The target is a DUF6776 family protein from Xanthomonas, and the binder is a 94-residue minibinder.

Target sequence: AHQPLVKGHIAALRADVAFYERLVGSTAQRKGLNAHSVQFTAEAGGTWNYSVVLTQNLNRGAISQGQLRFAVEGVRAGKLVTVSWNELHQKPDAAGQPYSFRYFQQLDGSVILPKDFTPQRVKISLSGDGAPVNQTFDWNIAGIGAGGVAHVRK

Starting binder, the first baseline: QSPDDVAEALFLAALEALEQYQRRAAASPGRRGRRLRVEFEEDEDTGTITLTLRVENRDPASPLPDRTRTYTVPLRADGVEQDIEAIRRFVREN

Co-folded model of the target and the binder:
């Protein structure tokens, strides 16, 4: 009786600490323009909805603007392949997704993954007036549905 | 508490709300296609920052209603703990 209750209380405290540690880490990593998080949610027919959160320093006079593109690396037919932004949109010349923000911006959209493809990594590219930003996220499943949630990698 | 401290606290709360909501919605079959959107607006004339939270449905067949809540906070507020708790409650309830 006491052992299960104590374990439950400890788990709750550890979850609270993990939340605060992530909060502090997010502050430290917001020194400049970066992709804070990426999440993919599976839909029907190989379609995946995505959400990318972009952040930057609290610079009350600066607007960050440019275009988001990403590619998905994974395995198809036993080979490591990269599905480009164009392929994800099934267009030979897909425009990047524009962003323009001062504080942060949530970018949403949909892409199509090929059949028999197991995604492993997402490669984010932010290009605009400043230096390009390139970041890689694992295609993580954080216990949310078939799509999973990609966590920020250092 | 400086204006940057108020804005940063709200940003961090909003980011955590987004992550928690997206994780919950993706894990819930009845909430598929439901998303949280967050917008910030600074009004230099009044010295305030406004946070707008919108829960929206992409699936027009969903019976769940859209919900919107707006929070306006002075940049020179003594603290934002009550606003952050209100944000967390809104996210939990929708």
């Amino acid at each position: 009786a006491h052992q299960p209750l104590v374990k439950g209380h400890i788990a709750a405290l550890r979850a609270d600490v993990a939340f605060y540690e992530r909060l502090v880490g997010s502050t430290a990593q917001r020194k400049g323009l970066n992709a804070h998080s990426v999440q993919f949610t599976a839909e029907a027919g190989g379609t995946w909805n995505y959400s990318v959160v972009l952040t930057q320093n609290l610079n009350r006079g600066a607007i960050s603007q440019g275009q988001l593109r990403f590619a998905v690396e994974g395995v198809r037919a036993g080979k490591l392949v990269t599905v480009s932004w164009n392929e994800l949109h099934q267009k030979p010349d897909a425009a990047g997704q524009p962003y323009s923000f001062r504080y942060f911006q949530q970018l949403d959209g949909s892409v199509i993954l090929p059949k028999d493809f197991t995604p492993q990594r997402v490669k984010i590219s932010l290009s605009g007036d400043g230096a390009p930003v390139n970041q890689t996220f694992d295609w993580n499943i954080a216990g949310i549905g078939a799509g999973g949630v990609a966590h920020v990698r250092k | 508490q400086s204006p940057d401290d108020v804005a940063e606290a709200l940003f961090l709360a909003a980011l955590e709300a987004l992550e928690q909501y997206q994780r919950r919605a993706a894990a819930s079959p009845g909430r598929r296609g439901r998303r949280l959107r967050v917008e910030f607006e600074e009004d230099e004339d009044t010295g305030t920052i406004t946070l707008t939270l919108r829960v929206e449905n992409r699936d027009p067949a969903s019976p769940l209603p859209d919900r919107t809540r707006t929070y306006t906070v002075p940049l020179r507020a003594d603290g934002v703990e009550q606003d952050i708790e209100a944000i967390r409650r809104f996210v939990r309830e929708n």

The structures and effects described here are all computed, scored on predicted interfaces, and no experiment has confirmed any of them.

### Variant 1: L15→H and L18→I

The first variant carried two edits on the binder's first helix, L15→H and L18→I, and it scored below the baseline. In the baseline, L15 lay against the target's H36 and T55, while L18 covered F104 and Q106. The model did not settle on a reliable placement for the variant, so there were no new contacts to read. Histidine is more polar than leucine and isoleucine is differently branched, but nothing here separated the two effects. The baseline stayed.

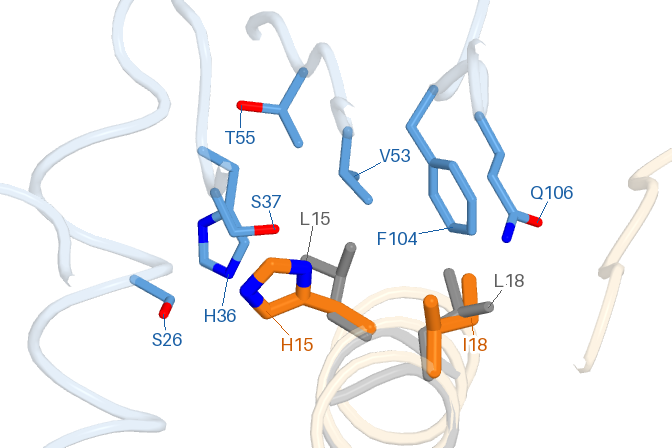
Close-up of L15→H and L18→I near the target's H36, T55, F104 and Q106, with old side chains in gray, new ones in orange and target residues in blue. Each close-up shows one of several predicted models, with close polar atoms joined by dashes; some don't hold up in repeat predictions, and the text doesn't count them.

### Variant 2: L12→Q

Next came a single edit on the same helix, L12→Q, which scored above the baseline and replaced it. L12 had rested on the target's L23. Q12 instead formed a hydrogen bond to the target's Y103, and the whole binder shifted. The move cost some contacts: E8 left L58, E16 left F19 and Q22 left Q39. A likely reason for the gain is that glutamine can hydrogen-bond to a tyrosine and leucine cannot, though the shift may have contributed too.

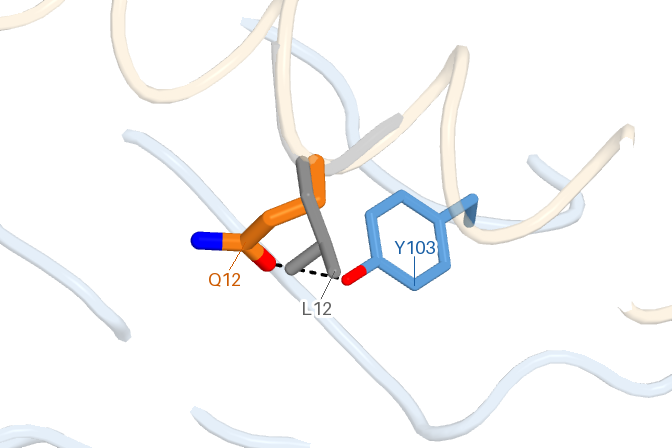
Close-up of L12→Q beside the target's Y103.

### Variant 3: A14→H and V38→I

This variant paired A14→H on the helix with V38→I on the binder's first strand, and it scored below the new baseline. Both positions touched the target's F104 before and after, and the backbone at 38 kept its hydrogen bond to Q106. The binder's I49 even picked up a contact with Y103. The contacts therefore don't explain the drop. Both new side chains are larger than the old ones, which may have strained the packing, but the pair can't be split. The baseline held.

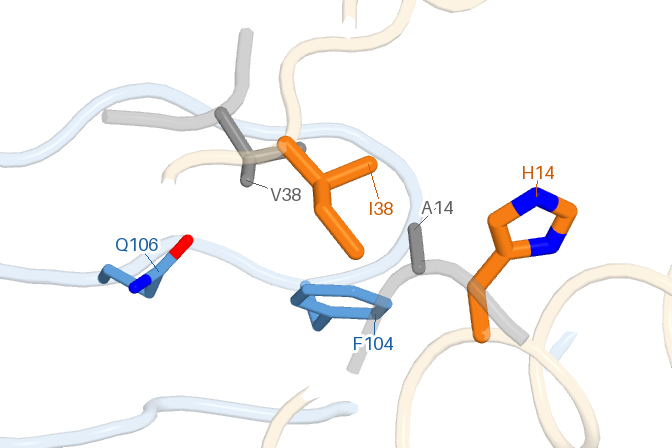
Close-up of A14→H and V38→I around the target's F104 and Q106.

### Variant 4: Q22→R

At the far end of the helix, the edit Q22→R scored above the baseline and became the new one. Q22 had made only marginal contact with the target's Q39, S51 and Q106. R22 hydrogen-bonded to S37 and S51, including the backbone of S51. Nearby, F11 and L18 gained contact with F104, and L18 also reached V53, while E19 lost its hydrogen bond to H36. Arginine's longer, hydrogen-bonding side chain probably suited this polar stretch of the target better.

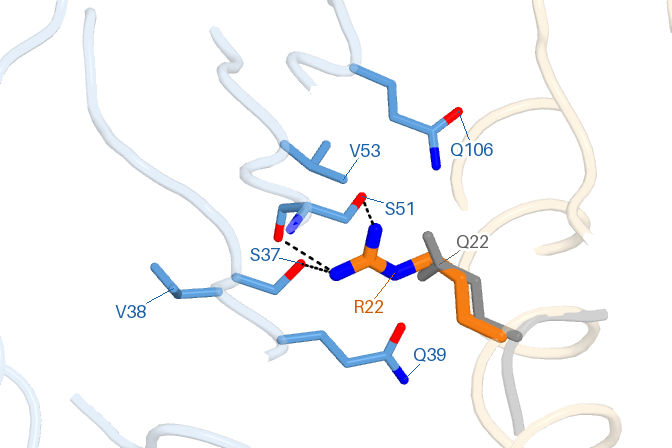
Close-up of Q22→R near the target's S37, Q39 and S51.

### Variant 5: V38→W

The edit V38→W, in the middle of the first strand, scored far below the baseline. V38 and W38 both lay against the target's F104, so an aromatic partner for that phenylalanine was no help in itself. The binder moved, and its R22 lost a hydrogen bond to S51. Tryptophan is much bulkier than valine, and the likeliest reading is that the site had no room for it without disturbing its neighbors. The baseline stayed.

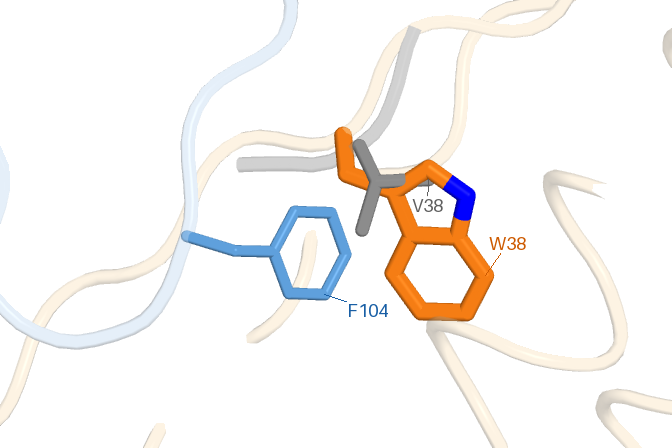
Close-up of V38→W against the target's F104.

### Variant 6: L75→Y

L75→Y changed a loop residue that had no steady contact with the target, and the variant scored below the baseline. Y75 did find a partner, packing against the target's R60. Elsewhere, the binder's R22 gained contact with Q39 and E42 with R102, but I49 came away from Y103. On balance the contact list doesn't account for the loss. It does show that an added contact need not raise the score. The baseline was kept.

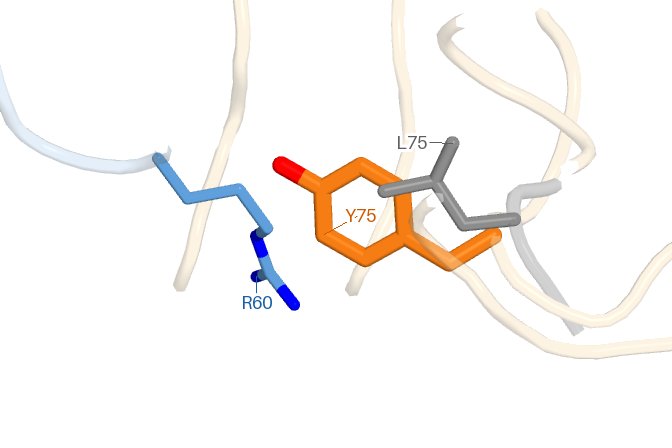
Close-up of L75→Y beside the target's R60.

### Variant 7: R22→L

Position 22 came up again, now as R22→L, and this variant scored far below the baseline. The binder's R22 had held hydrogen bonds to the target's S37 and S51. L22 made none, and packed on Q39 instead. The pose shifted as well: E8 gained a salt bridge with the target's R30 and E19 a hydrogen bond to H36, while L15 lost F104. Leucine's side chain cannot hydrogen-bond, which probably explains much of the fall. The baseline kept its arginine.

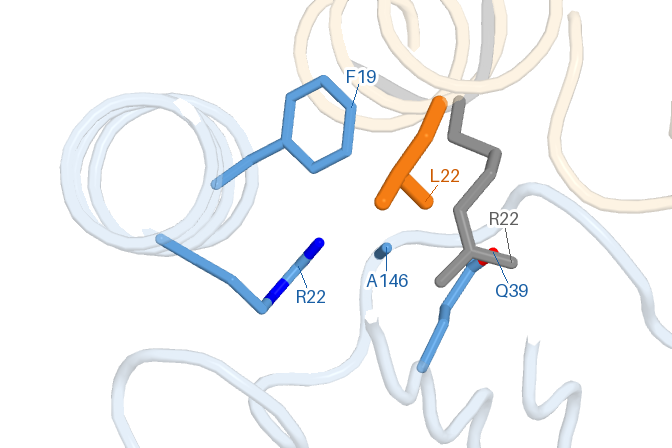
Close-up of R22→L near the target's F19, R22 and Q39.

### Variant 8: F11→V and V73→I

Two edits came together here, F11→V on the helix and V73→I on the third strand, and the variant scored above the baseline, taking its place. F11 had packed on the target's Y103 and F104, and the smaller V11 still touched both. Position 73 had no steady target contact in either version. With a shift in pose, D4 swapped a salt bridge with R60 for packing on L58, A7 reached Y103, and R22 met Q39. Valine's smaller size may have let the helix settle differently, but the gain can't be assigned to either edit.

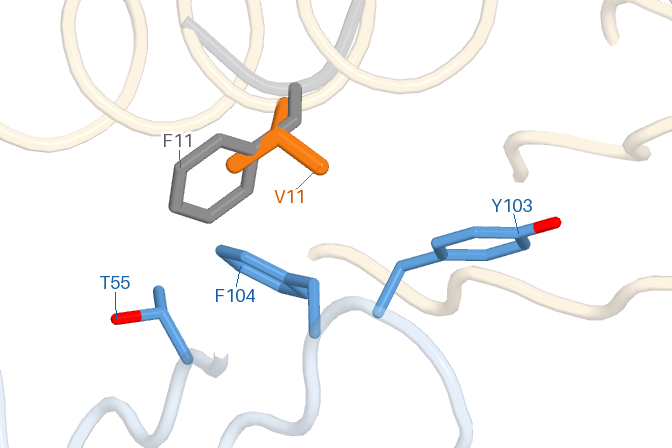
Close-up of F11→V near the target's T55, Y103 and F104.

### Variant 9: E8→D and L18→M

With both edits on the helix, E8→D and L18→M, the variant scored below the baseline. D8 stayed against the target's L58, as E8 had. L18 had covered F104 and Q106, whereas M18 touched F104 and V53. The binder's E42 gained a salt bridge with R60 and a hydrogen bond to Y103 but lost R102, and D4 traded L58 for R60. Methionine is hydrophobic but more flexible than leucine, a possible cost, though E8→D may be just as responsible. The baseline was unchanged.

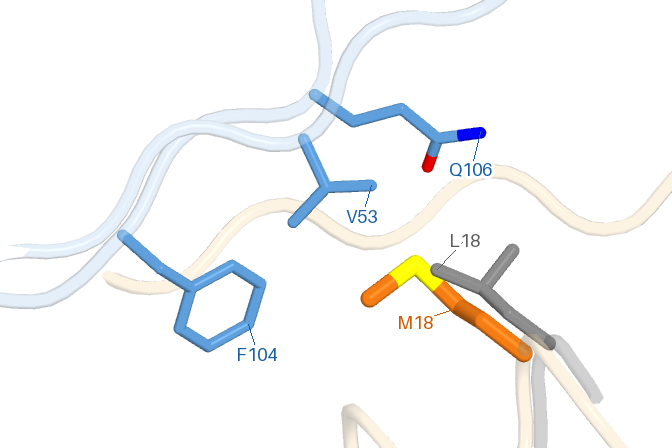
Close-up of L18→M near the target's V53, F104 and Q106.

### Variant 10: L15→I

L15→I, tried alone, scored level with the baseline, which was kept. L15 had packed on the target's H36, T55 and F104, while I15 kept only H36 after a shift in pose. Isoleucine is about as large and as hydrophobic as leucine, which may be why so little changed in the score despite the thinner contacts.

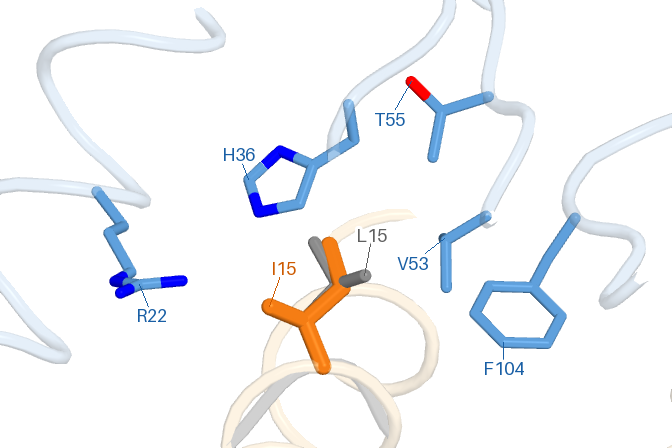
Close-up of L15→I near the target's H36, T55 and F104.

### Variant 11: S62→D

In a loop, the edit S62→D left the score no different from the baseline's. Neither S62 nor D62 had a steady contact with the target. Being away from the interface is the simplest explanation: the added negative charge had no close partner. The baseline stayed in place.

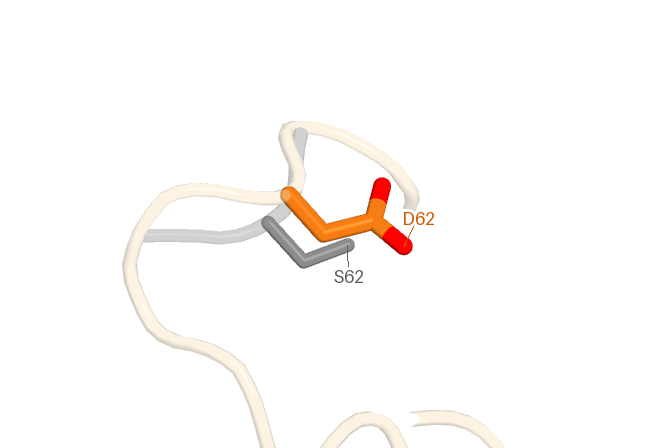
Close-up of S62→D, with no target residue near enough to be drawn.

### Variant 12: L15→H and L18→Y

Positions 15 and 18 changed together once more, as L15→H and L18→Y, and the variant scored far below the baseline. H15 kept the target's H36 and F104 but lost T55. Y18 gave up F104, packed on V53 and Q106, and hydrogen-bonded to S51. The pose shifted, and D4 and A7 lost L58 and Y103. Tyrosine is larger and more polar than leucine, so it may have fitted poorly beside F104, but histidine arrived with it and shares the doubt. The baseline remained.

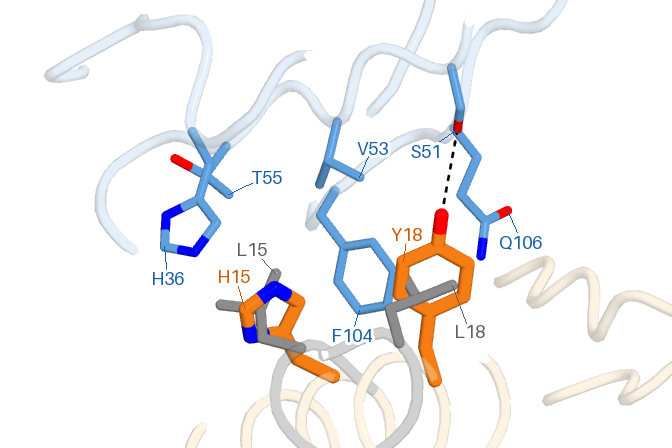
Close-up of L15→H and L18→Y near the target's H36, S51, V53 and F104.

### Variant 13: A14→R and L15→Y

The neighboring edits A14→R and L15→Y scored far below the baseline. A14 had sat against the target's F104. R14 turned to hydrogen bonds with Q39, S51 and Q106, and packed on V53. Y15 touched S37 in place of L15's three partners, H36, T55 and F104. The pose moved, and E8 lost L58. New hydrogen bonds evidently did not make up for the rest, perhaps because two larger side chains displaced the hydrophobic packing. The baseline was retained.

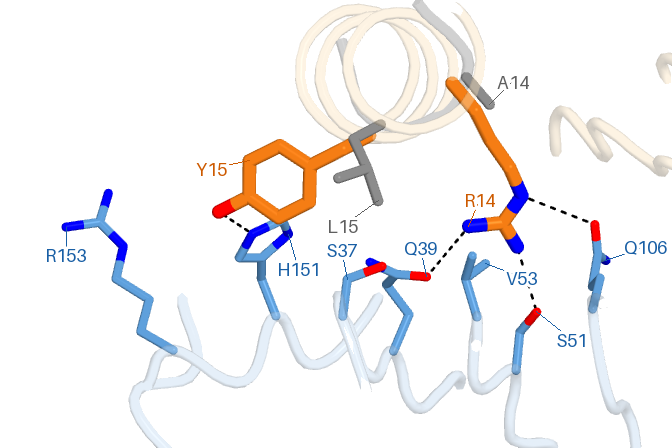
Close-up of A14→R and L15→Y near the target's S37, Q39, S51 and Q106.

### Variant 14: F40→M

On the first strand, F40→M matched the baseline's score, so the baseline did not change. F40 and M40 both packed on the target's Y103 and F104. Around them, L18 lost F104, and E42 exchanged R102 for a hydrogen bond to Y103. Methionine is also a sizeable hydrophobic residue, which probably explains why it served as well as phenylalanine.

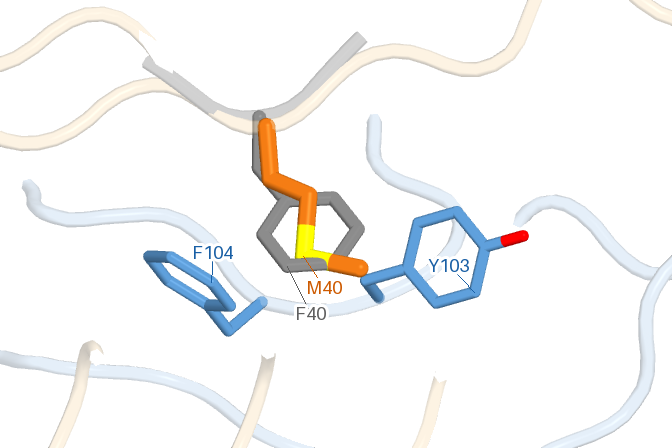
Close-up of F40→M against the target's Y103 and F104.

### Variant 15: L15→N

Position 15 was edited alone again, as L15→N, and the score was about equal to the baseline's. N15 kept the target's H36 but lost T55 and F104, the same contacts that I15 had lost. Asparagine is polar, so this position does not seem to depend strongly on a hydrophobic side chain. The baseline stood.

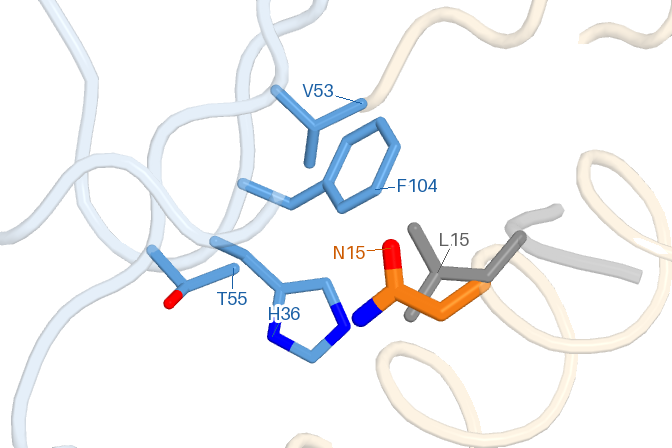
Close-up of L15→N near the target's H36, T55 and F104.

### The overall best

The best design was the baseline set by variant 8, carrying L12→Q, Q22→R, F11→V and V73→I. It scored far above the starting binder.

Final sequence: QSPDDVAEALVQAALEALEQYRRRAAASPGRRGRRLRVEFEEDEDTGTITLTLRVENRDPASPLPDRTRTYTIPLRADGVEQDIEAIRRFVREN

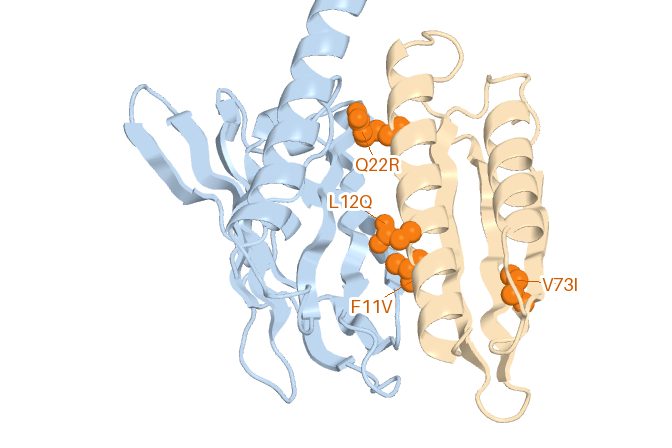
The whole final complex, with the target in pale blue, the binder in pale orange and the side chains that differ from the start as orange spheres.

### What this target wants

The predictions favor a binder that covers the target's Y103 and F104 with hydrophobic side chains of the right size. V11, A14, L18, V38 and F40 do most of this, with I49 on Y103. Position 40 accepted methionine. Position 38 is best left as valine, since tryptophan cost a great deal. Position 14 is safest small and position 18 safest as leucine, although every edit there came with another. Position 15 is more forgiving: isoleucine and asparagine each held level when tried alone.

Around that patch, polar chemistry matters. Position 22 has the clearest lesson, because arginine improved on glutamine and leucine was far worse, even though in the final pose R22 mainly packs on Q39. Glutamine is favored over leucine at position 12. The final model also pairs the binder's E42 and E44 with the target's R102, and R37 with D108. These opposite charges make sense to keep, though no variant tested them.

The predictions advise against bulk where the binder meets F104, and against trading hydrophobic packing for extra hydrogen bonds. They also suggest that a new contact, like the one Y75 made, is not a gain in itself.